# A nanobody against a Chlamydiota anti-sigma factor antagonist

The target is an anti-sigma factor antagonist from Chlamydiota.

Target sequence: MGVGLRIELEEVEQRVILRIDGRIDAASAPILDRKINSLIDEQHTHLILDFTRTDYLSSAGMRVLLSAIKKLKPQKGGVVLFGASEEVLEVIRMAGFDKIFRIYSSEKEALQHQSPSK

Starting nanobody, numbered sequentially along the chain: QVQLVESGGGVVQTGDSLMLSCTVSGHTSSIESVGWFRQTPRKQREFVAAIIVLVSYAIYGNSVKGRFTVSRDNAKNMVYLRMNSLKPEDTAVYFCAVKLSLLGNIKGEENYDYWGQGTQVTVSS

In silico complex, binder last:
Amino acid sequence: MGVGLRIELEEVEQRVILRIDGRIDAASAPILDRKINSLIDEQHTHLILDFTRTDYLSSAGMRVLLSAIKKLKPQKGGVVLFGASEEVLEVIRMAGFDKIFRIYSSEKEALQHQSPSK
Amino acid sequence: QVQLVESGGGVVQTGDSLMLSCTVSGHTSSIESVGWFRQTPRKQREFVAAIIVLVSYAIYGNSVKGRFTVSRDNAKNMVYLRMNSLKPEDTAVYFCAVKLSLLGNIKGEENYDYWGQGTQVTVSS
């Protein structure tokens, strides 16, 4: 409740998008982890995360995203991100994760690439 | 504390293959990435390759991409660097290193927390 992160699920064109608002830091990363694992348990193999309103991504947050990829890999699933700020994108690129996540500039592009290609 | 020991260096000919090993011990559960760097006497350490442990994903420096492969044996806490099509320019001391954070430039030596002592690779023309 007071952790500076809110996640909303929204269905768009028969796909579920996690809309992230706020900071993904050590205190809030468990919220994202729980939501992601719930979706994986419900057999969603292709997760779409809206980073448009994501202010910050910590090491703890990154681990949540990588753990999701590890869990989805046997099912040929994956994680798609869109709308991340240049600051957040640079964190991901410098750490070497930019080819592990499929990253798009817009929701439209992310929805066009729904499968775990490339 | 983490300790690293490289092995497998030696003298080989241009075009040969060689495999380096890095034995990682100590508090290994804290390790996020294992990297390989190399150094010649007149240059700073050059990033060679790294593996992101959680997802077993490899990243390569441009000069070695397509020729070198990094892999990890989780059960033995061993990381390997297989070097194919060796060139005289690959002659260097090769170091393995561990990065305890997922953040920071994976190619930047300053982001690695513990280092091995190095193993010499010499490629004759």

Nothing here is measured at the bench: all structures and binding effects are computational predictions.

## The CDR2 and CDR3 contacts

Round 1 combines Leu54→His, Leu103→Met and Asn105→Val, and the model says they greatly weaken the interface. In the starting design, Leu54 of CDR2 rests on the target's Leu66, while in CDR3, Leu103 lies against target Ser58 and Ser59, and Asn105 against target Met94. The variant cannot be placed reliably on the target, so there are no new contacts to compare. Polar histidine may suit a leucine neighbour poorly, but the three effects cannot be separated. The starting design remains the incumbent, the best design so far.

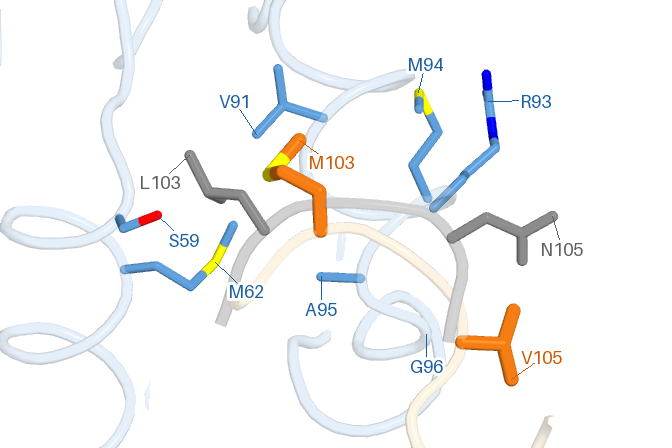
Leu103→Met and Asn105→Val near target Ser59, Met62, Val91 and Met94, with old side chains in gray, new ones in orange and target residues in blue. In every panel, a dashed line is a polar contact in that particular model; only those that persist from model to model count as bonds in the text.

Round 2 tries Tyr57→Ser in CDR2, and the model expects essentially unaltered binding. Serine touches the target's Ile100, as tyrosine does. Since so small a residue can stand in, the aromatic ring probably adds little here. A tie does not displace the incumbent, so tyrosine stays.

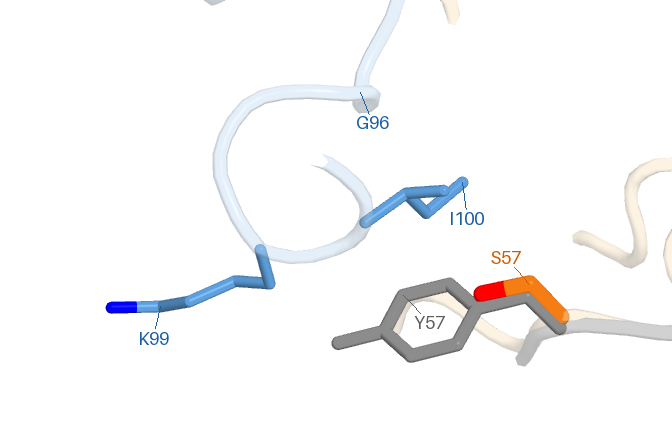
Tyr57→Ser beside target Gly96, Lys99 and Ile100.

In round 3, Tyr57→Ile weakens the predicted complex. Isoleucine still meets target Ile100, while in CDR3, Leu103 loses touch with target Ser58. Lost bulk is an unlikely cause, given that serine is tolerated. Isoleucine's branch next to the backbone may fit awkwardly, though the contacts do not settle this. The mutation is dropped.

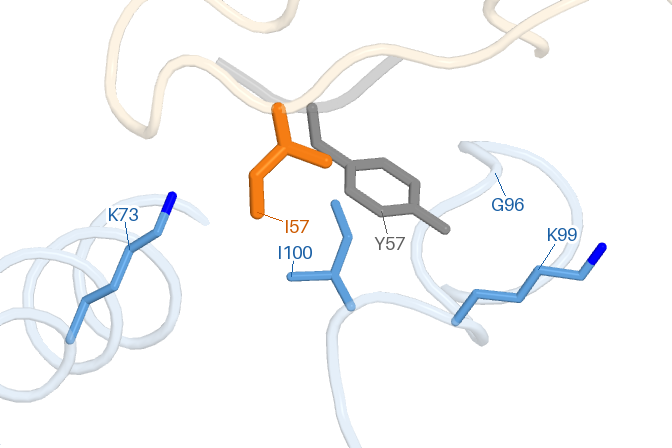
Tyr57→Ile with target Lys73, Gly96, Lys99 and Ile100.

Round 4 makes Ile59→Leu in CDR2, and according to the prediction, this variant binds about as well as the incumbent. Both isomers lie against the target's Gly96. Glycine has no side chain to interlock with, which may explain why either shape serves. Ile59 is retained.

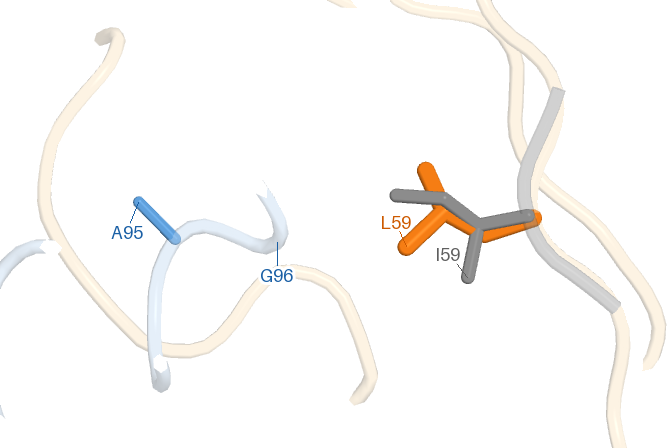
Ile59→Leu next to target Ala95 and Gly96.

Round 5 brings Tyr57→Phe, Leu102→Arg and Leu103→Phe, which likely make the nanobody a far looser binder. No dependable binding arrangement emerges, and the variant is set aside. In the incumbent, Tyr57 meets target Ile100, Leu103 meets target Ser58 and Ser59, and Leu102 nestles among target Met62, Arg63, Leu66 and Phe97. Arginine at 102 would put a positive charge into largely hydrophobic surroundings, beside another arginine. That makes it a reasonable suspect, although it is never tested alone.

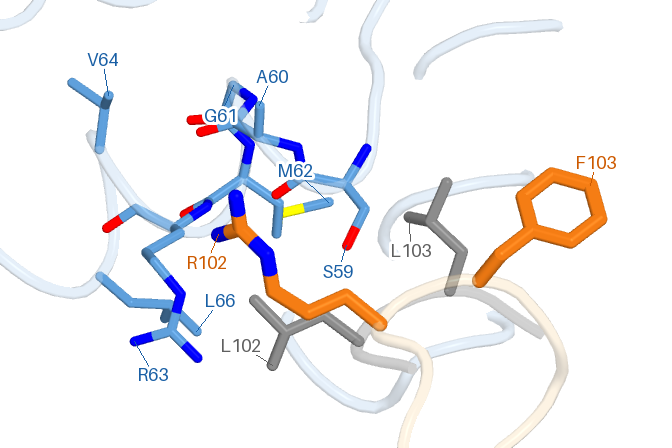
Leu102→Arg and Leu103→Phe, laid onto the earlier design's pose, near target Ser59, Met62, Arg63 and Leu66.

Round 6 tests Leu103→Val, and the model says it strengthens the interface. Where leucine touches target Ser58 and Ser59, valine keeps Ser59 and trades Ser58 for Val91, a hydrophobic partner. The neighbouring Leu102 also gains contact with target Ser59. The shorter side chain may let this part of CDR3 settle more snugly against the target. The variant becomes the incumbent.

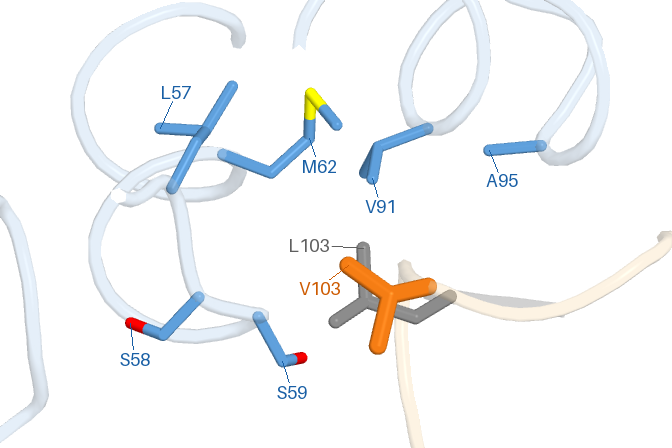
Leu103→Val among target Ser58, Ser59, Met62 and Val91.

## Around the target's Met94, Ala95 and Phe97

Given Ile106→Val in round 7, the model expects diminished binding. Either residue at this CDR3 position forms a backbone-to-backbone hydrogen bond with target Met94 and leans on target Ala95, so the contacts alone do not explain the loss. Valine is one carbon shorter and may cover the alanine less fully. Ile106 stays.

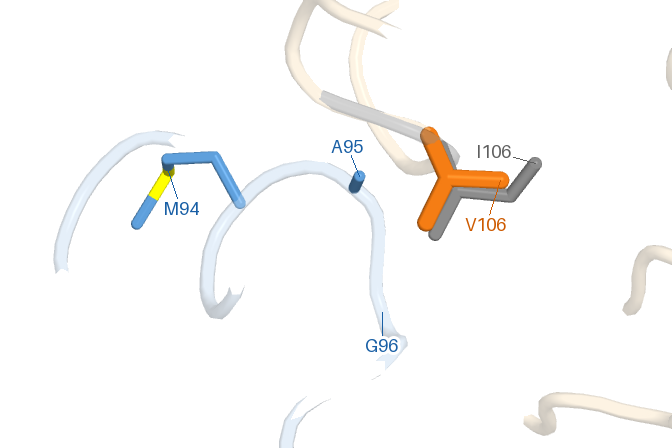
Ile106→Val beside target Met94, Ala95 and Gly96.

Round 8 introduces Ile52→Val in CDR2, and the predicted complex strengthens. Valine keeps isoleucine's contact with target Phe97, and the nanobody's Tyr57 now reaches that ring too. Removing a carbon may give the surrounding side chains room to fit together. The same substitution thus has opposite predicted effects at positions 106 and 52, a reminder that a conservative change depends on its setting. Val52 joins Val103 in the incumbent.

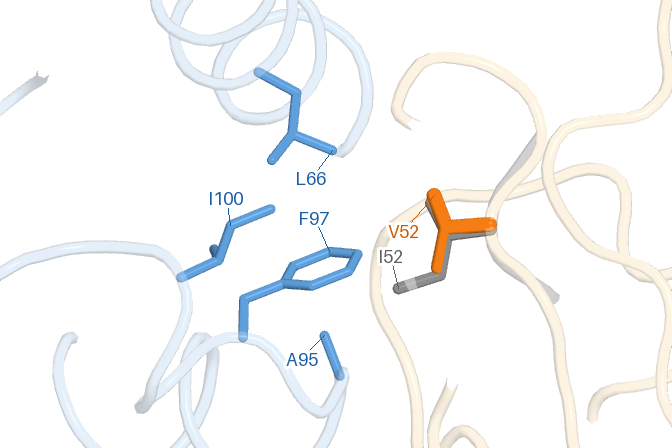
Ile52→Val with target Leu66, Ala95, Phe97 and Ile100.

Round 9 makes Gly104→Gln in CDR3, and according to the prediction, the variant binds far worse than the incumbent. Glycine and glutamine both only graze target Met94 and Ala95, and the losses appear elsewhere. The nanobody's Leu54 leaves target Ser67, Tyr57 leaves target Phe97, and the backbone of Leu102 loses a hydrogen bond to target Ser59. Glycine can adopt backbone angles that other residues resist, so it probably permits a loop shape on which those contacts depend. Gly104 is kept.

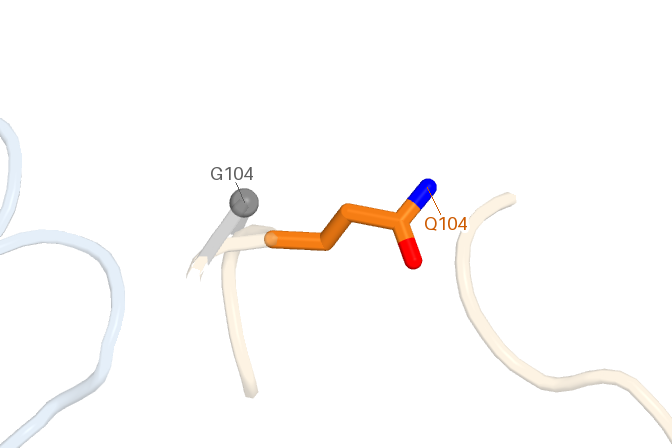
Gly104→Gln, with no target residue near enough to be drawn.

Round 10 combines Ser33→Phe and Val34→Met in CDR1 with Tyr112→Trp in CDR3, which likely make the nanobody a tighter binder. None of the three old residues touches the target consistently, and neither does Met34 or Trp112. Phe33, however, meets target Phe97, while Tyr57 gives up its contact with that ring. The new aromatic pairing is an appealing explanation, but no variant isolates it, and the other two mutations could help by shaping the nanobody itself. All three are carried forward.

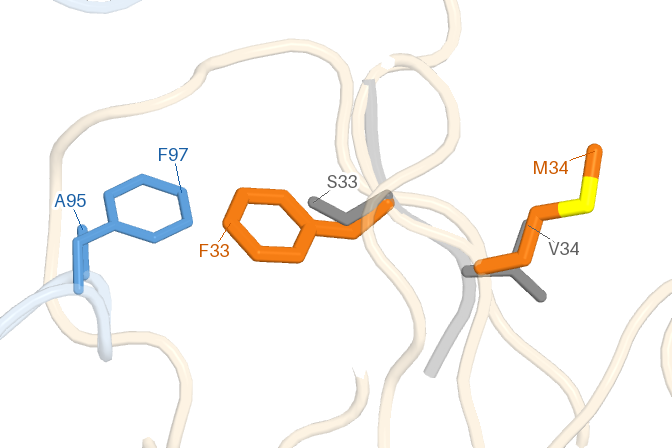
Ser33→Phe and Val34→Met with target Ala95 and Phe97.

Round 11 tries Ile106→Pro, and the model says it greatly weakens the interface. Proline still touches target Ala95, but the backbone hydrogen bond to target Met94 disappears. This fits proline's chemistry, since it has no amide hydrogen to donate and it constrains the loop. The nanobody's Ile59 also leaves target Gly96, and a new hydrogen bond from the backbone of Leu54 to target Lys70 evidently does not compensate. The incumbent stands.

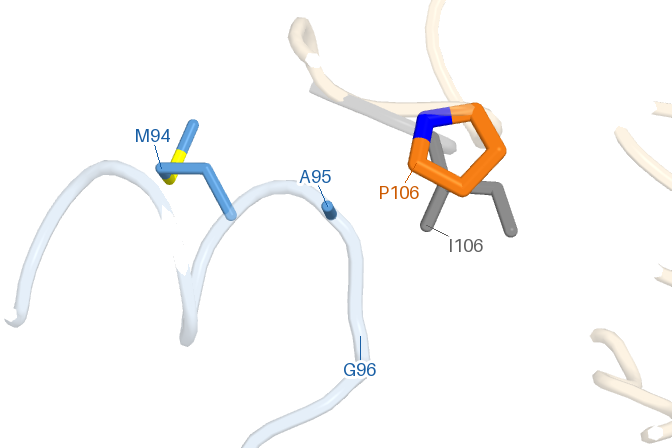
Ile106→Pro next to target Met94, Ala95 and Gly96.

Given Ile106→Leu in round 12, the model expects binding to stay about the same. Leucine preserves both the backbone bond to target Met94 and the contact with target Ala95. Read alongside valine and proline, this suggests that the position needs an available backbone amide and enough hydrophobic bulk, with some freedom in branching. Isoleucine remains.

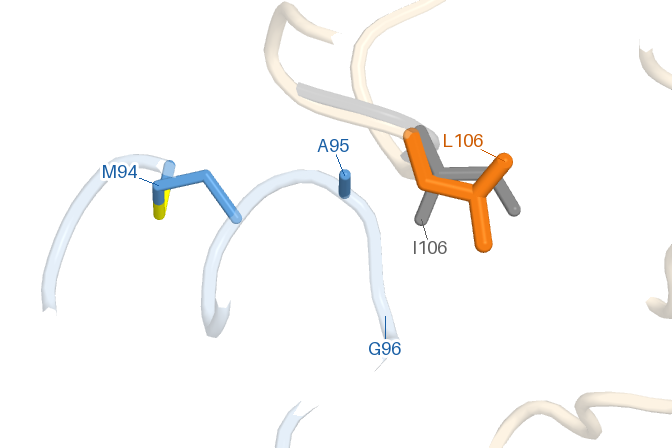
Ile106→Leu against target Met94, Ala95 and Gly96.

## The helix around the target's Leu66, and the interface edges

Round 13 brings Phe33→Ile, Leu102→Trp and Ile106→Met, and the predicted complex weakens sharply. The model cannot position this variant with confidence, and it is discarded. In the incumbent, Phe33 meets target Phe97, and Ile106 holds target Met94 and Ala95. Leu102 hydrogen-bonds through its backbone to target Ser59 and fits among Ser59, Met62, Arg63, Leu66 and Phe97. Tryptophan may be too large for so enclosed a site, but either accompanying mutation could also contribute.

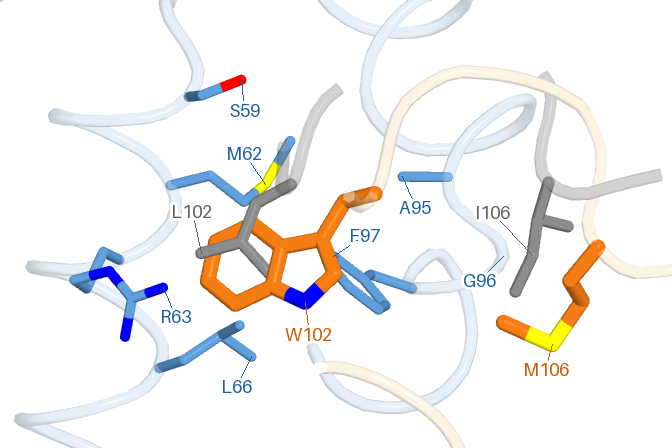
Leu102→Trp and Ile106→Met with target Met62, Arg63, Leu66, Ala95 and Phe97.

Round 14 tests Leu54→Trp, and according to the prediction, the variant binds worse than the incumbent. Tryptophan keeps leucine's contacts with target Arg63, Leu66 and Ser67, and its backbone gains a hydrogen bond to target Lys70. Elsewhere, Tyr57 hydrogen-bonds to the backbone of target Gly96 and touches target Phe97, and Val103 reaches target Met62. However, the nanobody's Val55 loses target Leu66. The large ring may push CDR2 out of a better fit, and added contacts need not mean a better interface. Leu54 stays.

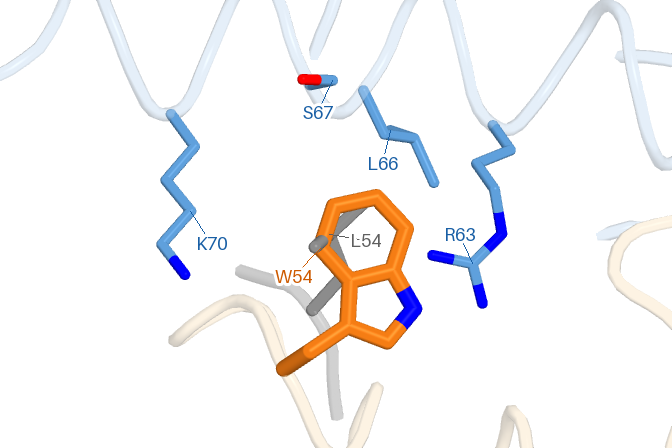
Leu54→Trp along target Arg63, Leu66, Ser67 and Lys70.

In round 15, Leu54→Ile likely leaves the nanobody neither tighter nor looser. Isoleucine meets the same stretch of target helix, at Arg63, Leu66 and Ser67. Compared with tryptophan, this suggests that moderate size matters more here than exact shape. The incumbent is unchanged.

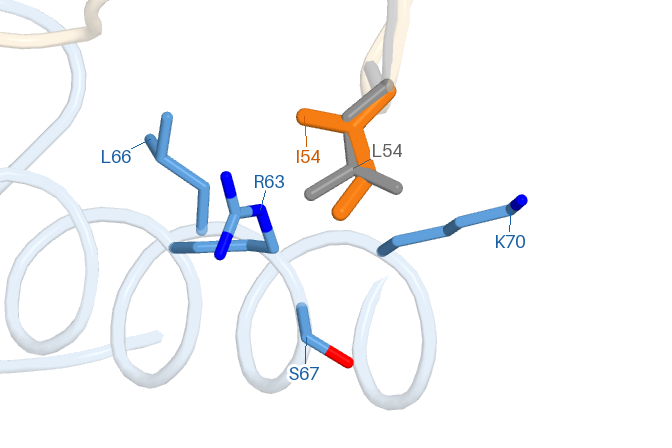
Leu54→Ile along target Arg63, Leu66, Ser67 and Lys70.

Round 16 combines Phe33→Ile, Tyr57→Arg and Asn105→Gly, and the model says they greatly weaken the interface. The old residues touch target Phe97, Ile100 and Met94 respectively, while the variant has no trustworthy bound structure. Arginine at 57 would bring a positive charge near target Lys99, isoleucine removes an aromatic partner for Phe97, and glycine could loosen CDR3. Any of these might matter, and the variant is not kept.

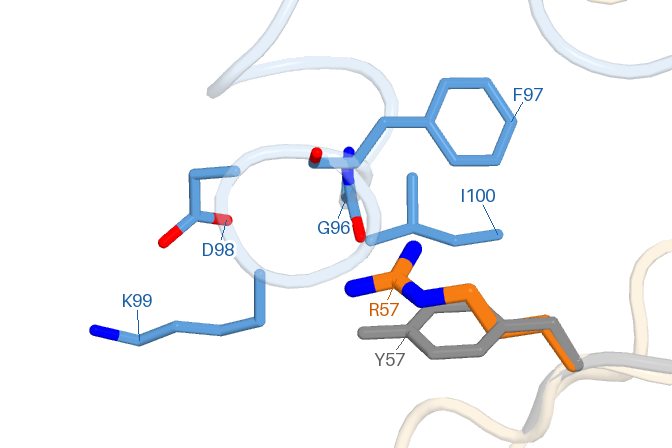
Tyr57→Arg, laid onto the earlier design's pose, near target Gly96, Phe97, Asp98, Lys99 and Ile100.

## The whole interface

The best design is the incumbent from round 10, carrying Ser33→Phe, Val34→Met, Ile52→Val, Leu103→Val and Tyr112→Trp. It is predicted to bind far better than the starting nanobody, and its interface is modelled with confidence.

Final sequence: QVQLVESGGGVVQTGDSLMLSCTVSGHTSSIEFMGWFRQTPRKQREFVAAIVVLVSYAIYGNSVKGRFTVSRDNAKNMVYLRMNSLKPEDTAVYFCAVKLSLVGNIKGEENWDYWGQGTQVTVSS

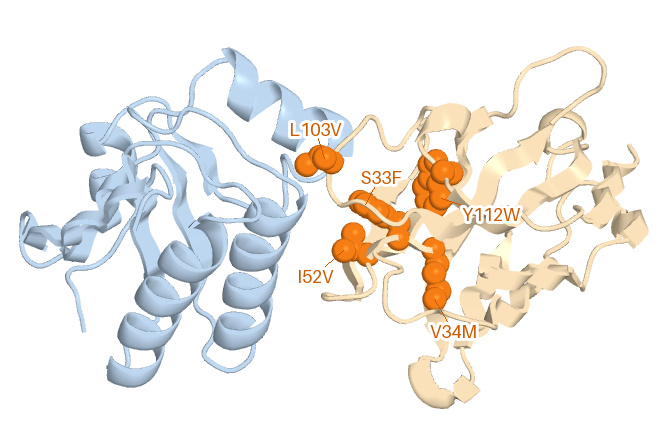
The final complex, with the target in pale blue, the nanobody in pale orange and the side chains that differ from the start as orange spheres.

The predictions favor a mostly hydrophobic, closely fitted surface. At its centre, the nanobody's Leu102 sits among target Met62, Arg63, Leu66 and Phe97. Valine is preferred over leucine at 103, facing target Ser59 and Val91, and over isoleucine at 52, facing target Phe97. Phe33 also meets that ring, though its benefit is seen only together with Met34 and Trp112.

Around this centre, the predictions favor leucine or isoleucine at 54, against the target's Leu66 helix, and at 106, against target Ala95. The same pair serves at 59, over target Gly96, while position 57, by target Ile100, accepts tyrosine or serine. Gly104 appears to support the shape of CDR3. The polar anchors are backbone hydrogen bonds from nanobody positions 102 and 106 to target Ser59 and Met94, plus a salt bridge between the nanobody's Glu32, which is never varied, and target Arg63.

The predictions argue against glutamine at 104, proline or valine at 106, tryptophan at 54 and isoleucine at 57. Charged or very bulky residues at 102 also look risky, though that evidence comes only from combined mutations.